# Fitting a nanobody to the strand surface of a DUF3224 protein

A site built mostly from β-strands, with nonpolar side chains scattered among polar and charged ones, poses a chemical problem: a binder has to cover the oily parts without stranding polar groups away from water. The target here, a DUF3224 domain-containing protein from Gammaproteobacteria, presents such a site, and the binder is a nanobody (VHH). Every structure and effect on binding described here is computed, not measured.

Target sequence: MKASGTFDINLDPQNDAFAPVGRIIIDKTYLGDLSGSGIGQMISKRTPDGHAAYAAIEEFNGELNGKSGGFTLLHQGLMSADSQQLHIQIIEGSGHGDLVGISGTLDIIQSEQSHSYQLHFELSED

Starting nanobody: EVQLVESGGGLVQPGGSLRLSCAASGRTFNPNDMGWFRQAPGKGRELVASIIIRDGDTYYPDSVEGRFTISRDNAKRMVYLQMNSLRAEDTAVYYCAAGLFGANSRFYYYWGQGTQVTVSS

Structure prediction before any mutation:
Amino acid sequence: MKASGTFDINLDPQNDAFAPVGRIIIDKTYLGDLSGSGIGQMISKRTPDGHAAYAAIEEFNGELNGKSGGFTLLHQGLMSADSQQLHIQIIEGSGHGDLVGISGTLDIIQSEQSHSYQLHFELSED
Amino acid sequence: EVQLVESGGGLVQPGGSLRLSCAASGRTFNPNDMGWFRQAPGKGRELVASIIIRDGDTYYPDSVEGRFTISRDNAKRMVYLQMNSLRAEDTAVYYCAAGLFGANSRFYYYWGQGTQVTVSS
């Protein structure tokens, strides 16, 4: 099954005096087939050559195609100037409300004018 | 809310210099990545400099290395781009951006409105 739409994002950088990498609180607003909020924490590092990585845990709460509930996303990203490997997946067992049993992956599609997503998901029936 | 405002663009002769400034409001400077991108007519946005605010580490693509310098003033919430030895090919709208990292514009989530730089004789 597919769900699509756009999101807005606010980044709230944190000052962790003894941490070697930057930590950022993420606050997303999802529009479209997902409707609700994504609140998360991200850590990231960039090398002098312009390679970079990030990891994040994001909590979605809202609606998916009118079904109320939420789930947790795990982000893993590796990037350079001309390449990226981005993997965002629903943590199995994290679904709640009407979304119990959800699994899947999220793709982020960037254009110059917007940030879009596609969620590829399944709902197990129990 | 984060806002980024660029200034310092203008018309300059080849070989000349300009200094762009980016004023940030909100929470953008504390452990965030910032960069300067440029967009020439009919082209995509290209990174020309980035800096990790926490560490001060910088990155430049080959096209501007040795000519452009990014710097910061965290007390003033400012990021600067010093552009030297300017060429006609540097003509573009220059954007200040804040986000995650690297040369990939996909992960820069805050953008200014842009400032025009024109290099012509």

Numbering runs sequentially along each chain and follows no antibody scheme. All changes are in the binder, and each variant is made from the running best.

## CDR3 and the target's strands

If we introduce Ser105→Glu and Tyr109→Ala into CDR3, we can expect looser binding. Neither the starting design nor this variant has a reliable placement on the target, so there are no contacts to explain the difference. The starting design remains the running best.

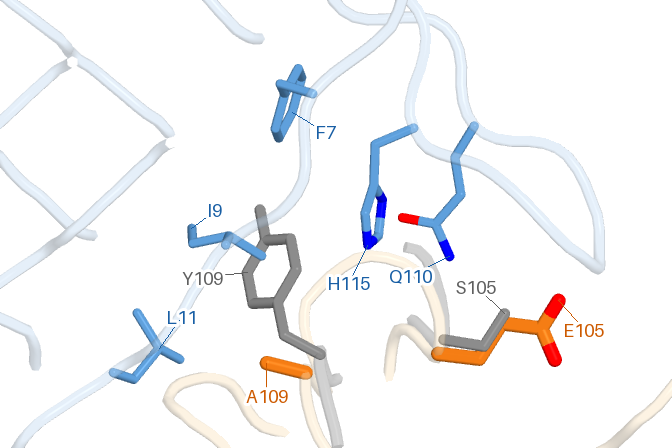
Ser105→Glu and Tyr109→Ala near target Ile9, Leu11 and His115, with old side chains in gray, new ones in orange and target residues in blue. Dashes in these pictures mark polar contacts in a single prediction; some don't hold up in repeat predictions, and the text doesn't count them.

The Ala103→Val variant's predicted affinity rises far above the running best. The binder now adopts a well-defined pose, with Val103 of CDR3 resting against target Arg46, Gly50, Ala52, Met79 and Ser80. Valine's two extra methyl groups probably fill a hollow that alanine leaves partly empty. Val103 is carried forward.

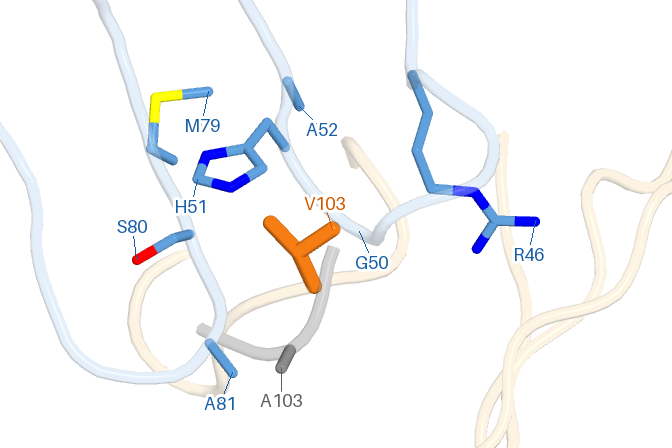
Ala103→Val among target Arg46, Gly50, Ala52, Met79 and Ser80.

The binder bearing Gly102→Pro and Val103→Gly is predicted to underperform the running best by a wide margin. Gly102 had made a backbone hydrogen bond to target Arg46, next to the packing of Val103, and now the whole pose is uncertain. Proline restricts the backbone and lacks an amide hydrogen, while glycine removes the valine side chain, so either could be responsible.

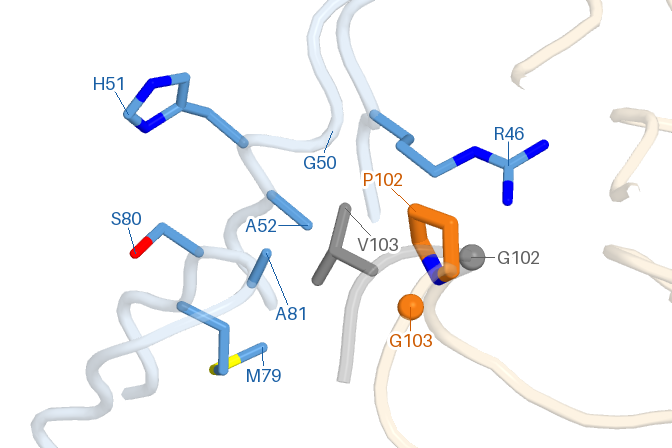
Gly102→Pro and Val103→Gly beside target Arg46, Ala52 and Met79.

What Phe101→Tyr with Phe107→Lys does to modelled binding is reduce it sharply. In the running best, Phe101 lies against target Met42, Ser44, Ala52, Tyr54 and Met79, and Phe107 against target Met79 and Leu86. The variant has no settled placement. Burying a hydroxyl or a charge on this largely nonpolar patch is probably costly, though the two effects cannot be separated.

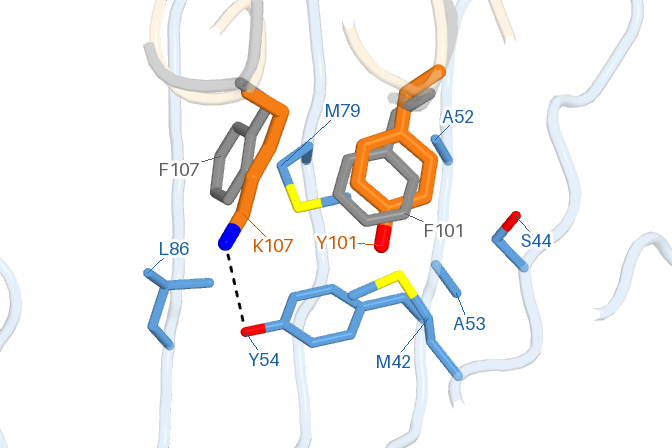
Phe101→Tyr and Phe107→Lys with target Met42, Tyr54, Met79 and Leu86.

## Around target Val21, Gln84 and Leu86

If we introduce Arg54→His in CDR2 with Leu100→Met and Arg106→Asp in CDR3, the prediction is tighter binding. Arg54 only grazed the target, whereas His54 packs against target Val21 and Gly22 and hydrogen-bonds to the backbone of target Ala19. Met100 covers target Leu11 and Met42, as leucine did. Asp106 keeps the contacts with target Gln110 and turns simple packing against target Gln84 into a hydrogen bond.

Elsewhere, binder Tyr109 gains contact with target Leu11, and binder Tyr110 a hydrogen bond to target Asn10. The shorter side chains may seat better than the two arginines, but no single change can take the credit. All three are kept.

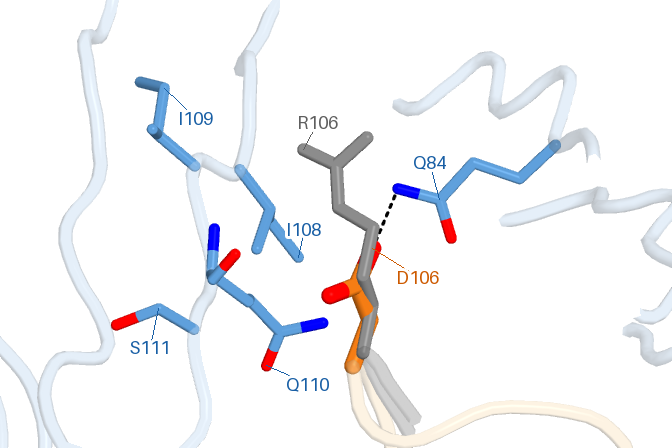
Arg106→Asp beside target Gln84 and Gln110.

The Phe107→Leu variant's computed affinity sinks far below the running best. The ring had touched target Met79, Gln84 and Leu86, and without it the binder cannot be placed reliably. This is a lone change to another nonpolar residue, so hydrophobicity alone seems insufficient. The site probably needs phenylalanine's reach or its flat face.

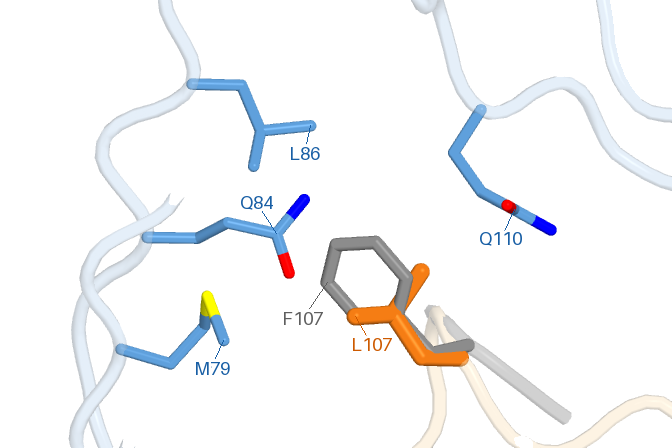
Phe107→Leu with target Met79, Gln84 and Leu86.

The binder bearing Asn32→Trp and Phe107→Ser falls far short of the running best in predicted binding. Asn32 in CDR1 had only brushed target Leu11 and Pro13, and the variant has no dependable pose. Losing the Phe107 ring could account for this, although the bulky tryptophan may add to the damage.

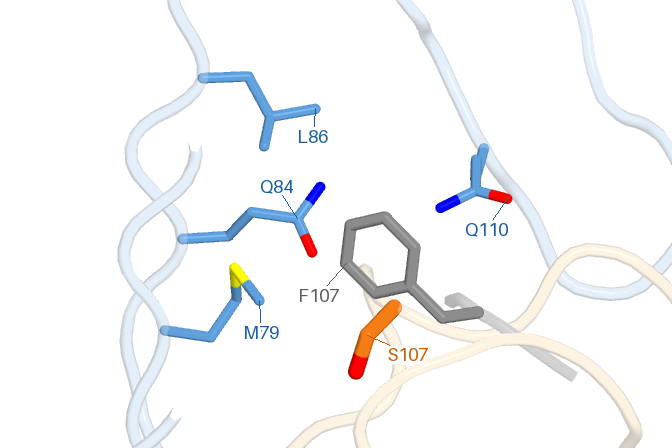
Phe107→Ser facing target Met79, Gln84 and Leu86.

## CDR2 and the flanks of CDR3

The expected effect of Ile53→Trp in CDR2 is to reduce binding. Ile53 rests on target Pro13, while tryptophan finds no lasting partner. Binder His54 also loses its packing with target Val21 and Gly22, and binder Asn104 its packing with target Ala81. The large ring may shift the loops, and a new salt bridge from binder Asp33 to target Arg46 does not make up the loss.

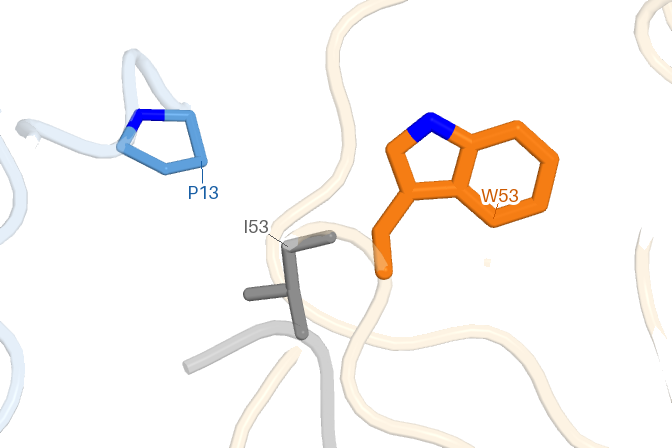
Ile53→Trp next to target Pro13.

If we introduce Ile52→Leu, Phe107→Gly and Tyr110→Phe, we can expect much looser binding. Ile52 had packed against target Arg46, and Tyr110 had hydrogen-bonded to target Asn10 and the backbone of target Ile9. No clear pose survives. Removing the Phe107 side chain is a likely cause, so little can be learned about the two milder changes.

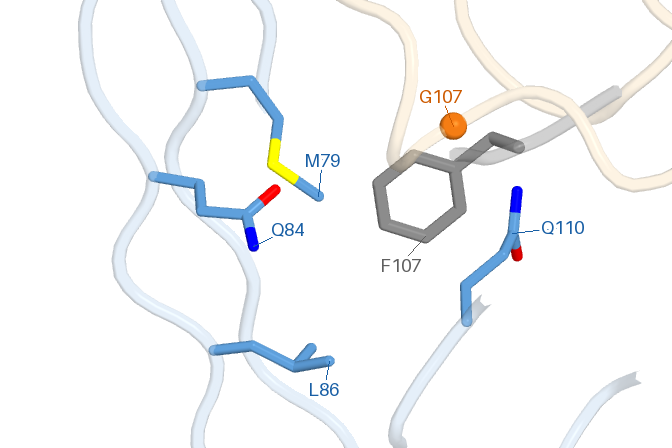
Phe107→Gly opposite target Met79, Gln84 and Leu86.

With Asp57→Glu and Thr58→Tyr in CDR2, predicted affinity drops far below the running best. Glu57 keeps the backbone hydrogen bond to target Arg46, but the salt bridge moves from that arginine to target Lys45. Residue 58 hardly reaches the target in either form. Binder Asn30 loses its contacts with target Asp12 and Pro13, and binder His54 its contact with target Val21, suggesting that the larger side chains nudge the binder out of position.

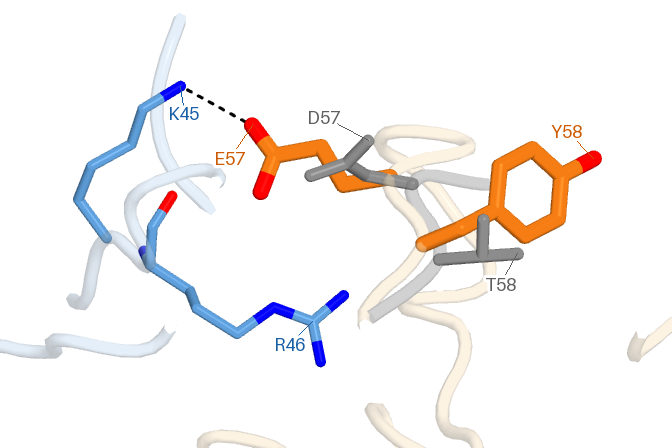
Asp57→Glu and Thr58→Tyr beside target Lys45 and Arg46.

The binder bearing Asp57→Ser and Tyr109→Arg is modelled to bind far more weakly than the running best. Its placement becomes uncertain. Serine cannot form aspartate's salt bridge to target Arg46. Arginine replaces a ring that lay on target Ile9, Leu11 and His115 and hydrogen-bonded to target Gln110. This pair alone does not show which loss matters more.

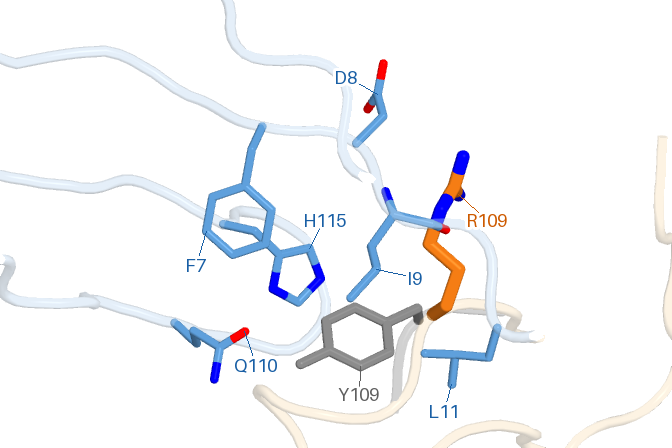
Tyr109→Arg, with the variant laid onto the earlier design's pose, near target Ile9, Leu11, Gln110 and His115.

What Asp57→Ser with Asn104→Arg does to predicted binding is improve it. Ser57 trades the salt bridge to target Arg46 for a hydrogen bond and keeps the backbone bond. In CDR3, Asn104 had bonded to the backbone of target Ser80 and touched target Ala81. Arg104 bonds to both backbones and lies along target Met79, Ser80, Ala81 and Gln84.

Binder His54 gains a bond to the backbone of target Val21, while binder Asn30 and Phe107 lose contact with target Pro13 and Gln84, respectively. Both changes are kept. Since Ser57 is acceptable here, Tyr109→Arg is the likelier cause of the previous variant's drop.

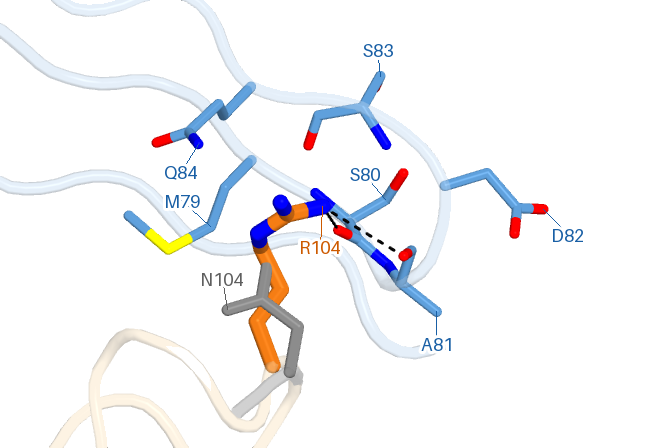
Asn104→Arg alongside target Met79, Ser80, Ala81 and Gln84.

If we introduce Arg104→Asn and Tyr110→Trp, the computed result is tighter binding. Position 104 returns to its earlier, smaller set of contacts. Trp110 gives up tyrosine's hydrogen bond to the backbone of target Ile9 and spreads over target Ile9, Asn10 and Leu11, while binder Met100 gains contact with target Ile24. The broad indole plausibly covers this strand better, although it is not tested alone. This variant becomes the running best.

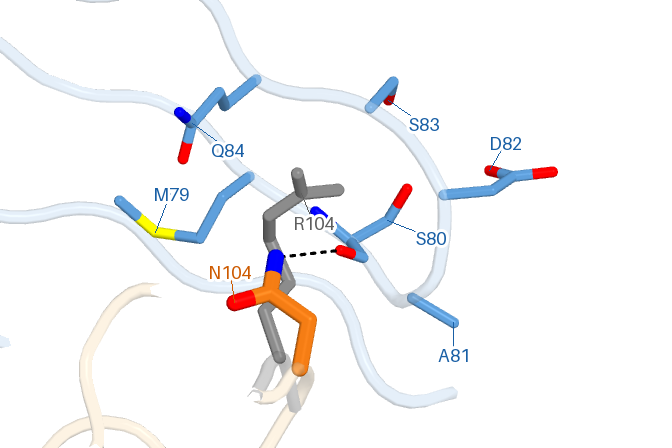
Arg104→Asn alongside target Ser80 and Ala81.

## The rim and core of the interface

The Tyr59→Asn and Ser105→Leu variant's expected affinity sinks far below the running best. Tyr59 in CDR2 had rested on target Asp49 and Gly50, a loop that asparagine only skims. Ser105 had hydrogen-bonded to target Glu112, whereas leucine has no hydroxyl and touches target Ser111 instead. Either loss could matter, and new contacts from binder Asp106, Phe107 and Tyr108 do not compensate.

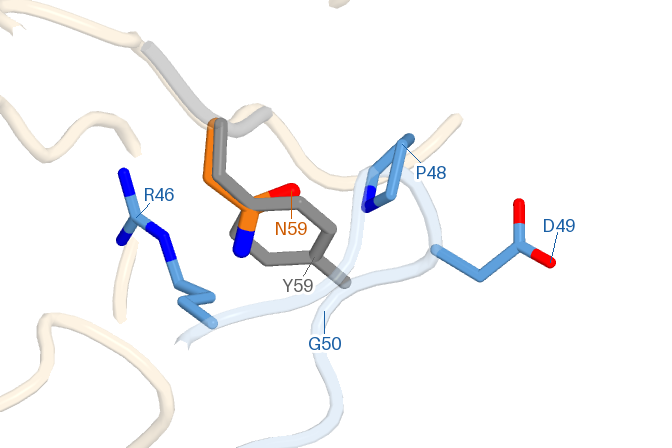
Tyr59→Asn near target Arg46, Pro48, Asp49 and Gly50.

The binder bearing Asn104→Phe and Phe107→Asp is predicted to underperform the running best severely. It has no trustworthy pose. A phenylalanine side chain at 104 cannot hydrogen-bond to the backbone of target Ser80, and aspartate at 107 would press a charge against target Met79 and Leu86. Both look like chemical mismatches.

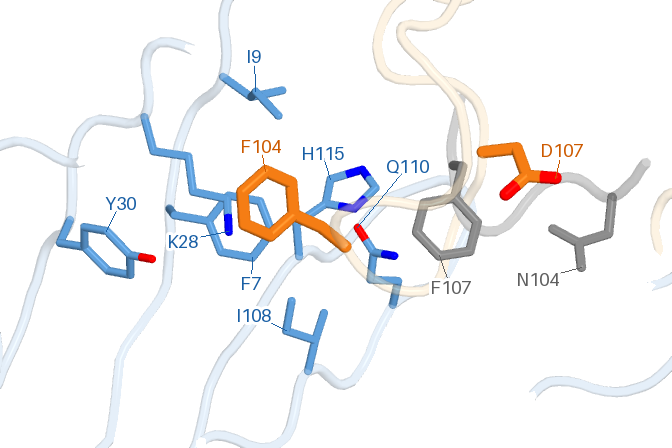
Asn104→Phe and Phe107→Asp, with the variant laid onto the earlier design's pose and target Phe7, Ile9, Gln110 and His115 drawn.

The modelled effect of His54→Arg with Asp106→Arg, which restores two starting residues, is to reduce binding. His54 had packed against target Pro20, Val21 and Gly22, while Arg54 meets target Asn15 instead. Arg106 holds on to target Gln110 but lacks the hydrogen bond to target Gln84.

Binder Ser57 also loses a hydrogen bond to target Arg46, and binder Tyr109 its contact with target Leu11, though gains include a salt bridge from binder Asp33 to target Arg46. Met100 stays in place, so the pairing of His54 and Asp106 appears useful in its own right.

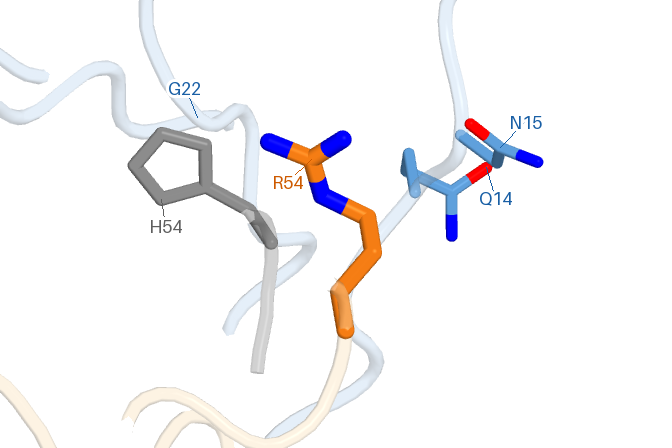
His54→Arg, with the old binder laid onto the new pose, near target Gln14, Asn15 and Gly22.

If we introduce Phe107→Lys and Tyr109→His, the prediction is much looser binding. The original rings had covered two patches, target Met79 and Leu86 and target Ile9, Leu11 and His115, and the variant no longer settles into a clear position. This matches every other replacement of Phe107, leaving the histidine's share unknown.

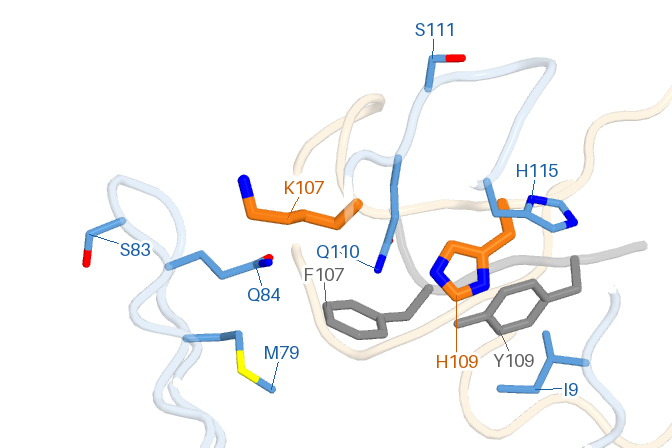
Phe107→Lys and Tyr109→His with target Ile9, Met79, Gln110 and His115.

With Asn30→Glu in CDR1 and Gly99→Arg in CDR3, computed affinity falls far below the running best. Asn30 had hydrogen-bonded to target Asp12, Gly99 had just reached target Leu11, and the new pose is unresolved. Glutamate may repel the aspartate, or arginine may find no room at the base of CDR3.

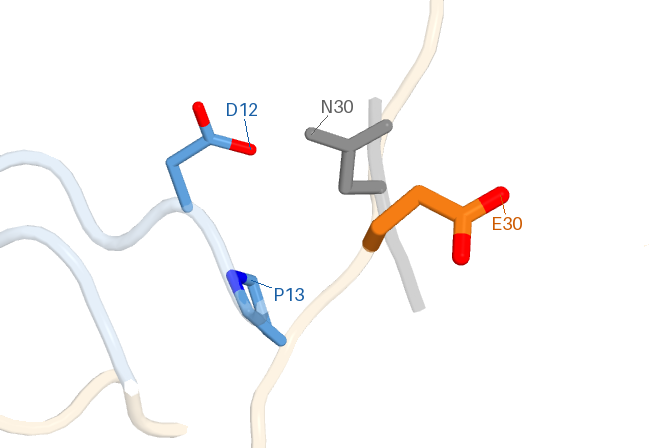
Asn30→Glu, with the variant laid onto the earlier design's pose, beside target Asp12 and Pro13.

## The whole interface

The best design overall carries Arg54→His, Asp57→Ser, Leu100→Met, Ala103→Val, Arg106→Asp and Tyr110→Trp. It is predicted to bind far better than the starting nanobody, with a confidently modelled interface.

Final sequence: EVQLVESGGGLVQPGGSLRLSCAASGRTFNPNDMGWFRQAPGKGRELVASIIIHDGSTYYPDSVEGRFTISRDNAKRMVYLQMNSLRAEDTAVYYCAAGMFGVNSDFYYWWGQGTQVTVSS

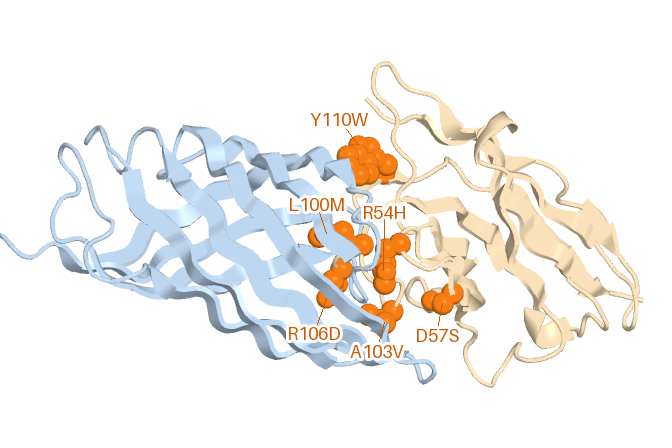
The whole final complex, with the target in pale blue, the binder in pale orange and side chains that differ from the start as orange spheres.

The predictions favor a nonpolar CDR3 core around target Met79. The clearest evidence is for binder Val103, a compact branched side chain, and Phe107, which even leucine cannot replace. Combined changes also support keeping binder Phe101 and Tyr109, a flexible Gly102, and a broad Trp110 over target Ile9 to Leu11, with Met100 alongside.

Around that core, the predictions favor modestly sized polar side chains with hydrogen-bond partners: binder Ser57 for target Arg46, binder Ser105 for target Glu112, binder Asp106 for target Gln84 and binder Asn30 for target Asp12. Binder Ile53, His54 and Tyr59 supply packing from CDR2. Apart from Ile53, these preferences rest on changes made together and are less certain.

The predictions argue most strongly against replacing Phe107. They also disfavor tryptophan at 53 and, more tentatively, a charge at 109, a large side chain at 99, or an acidic residue facing target Asp12.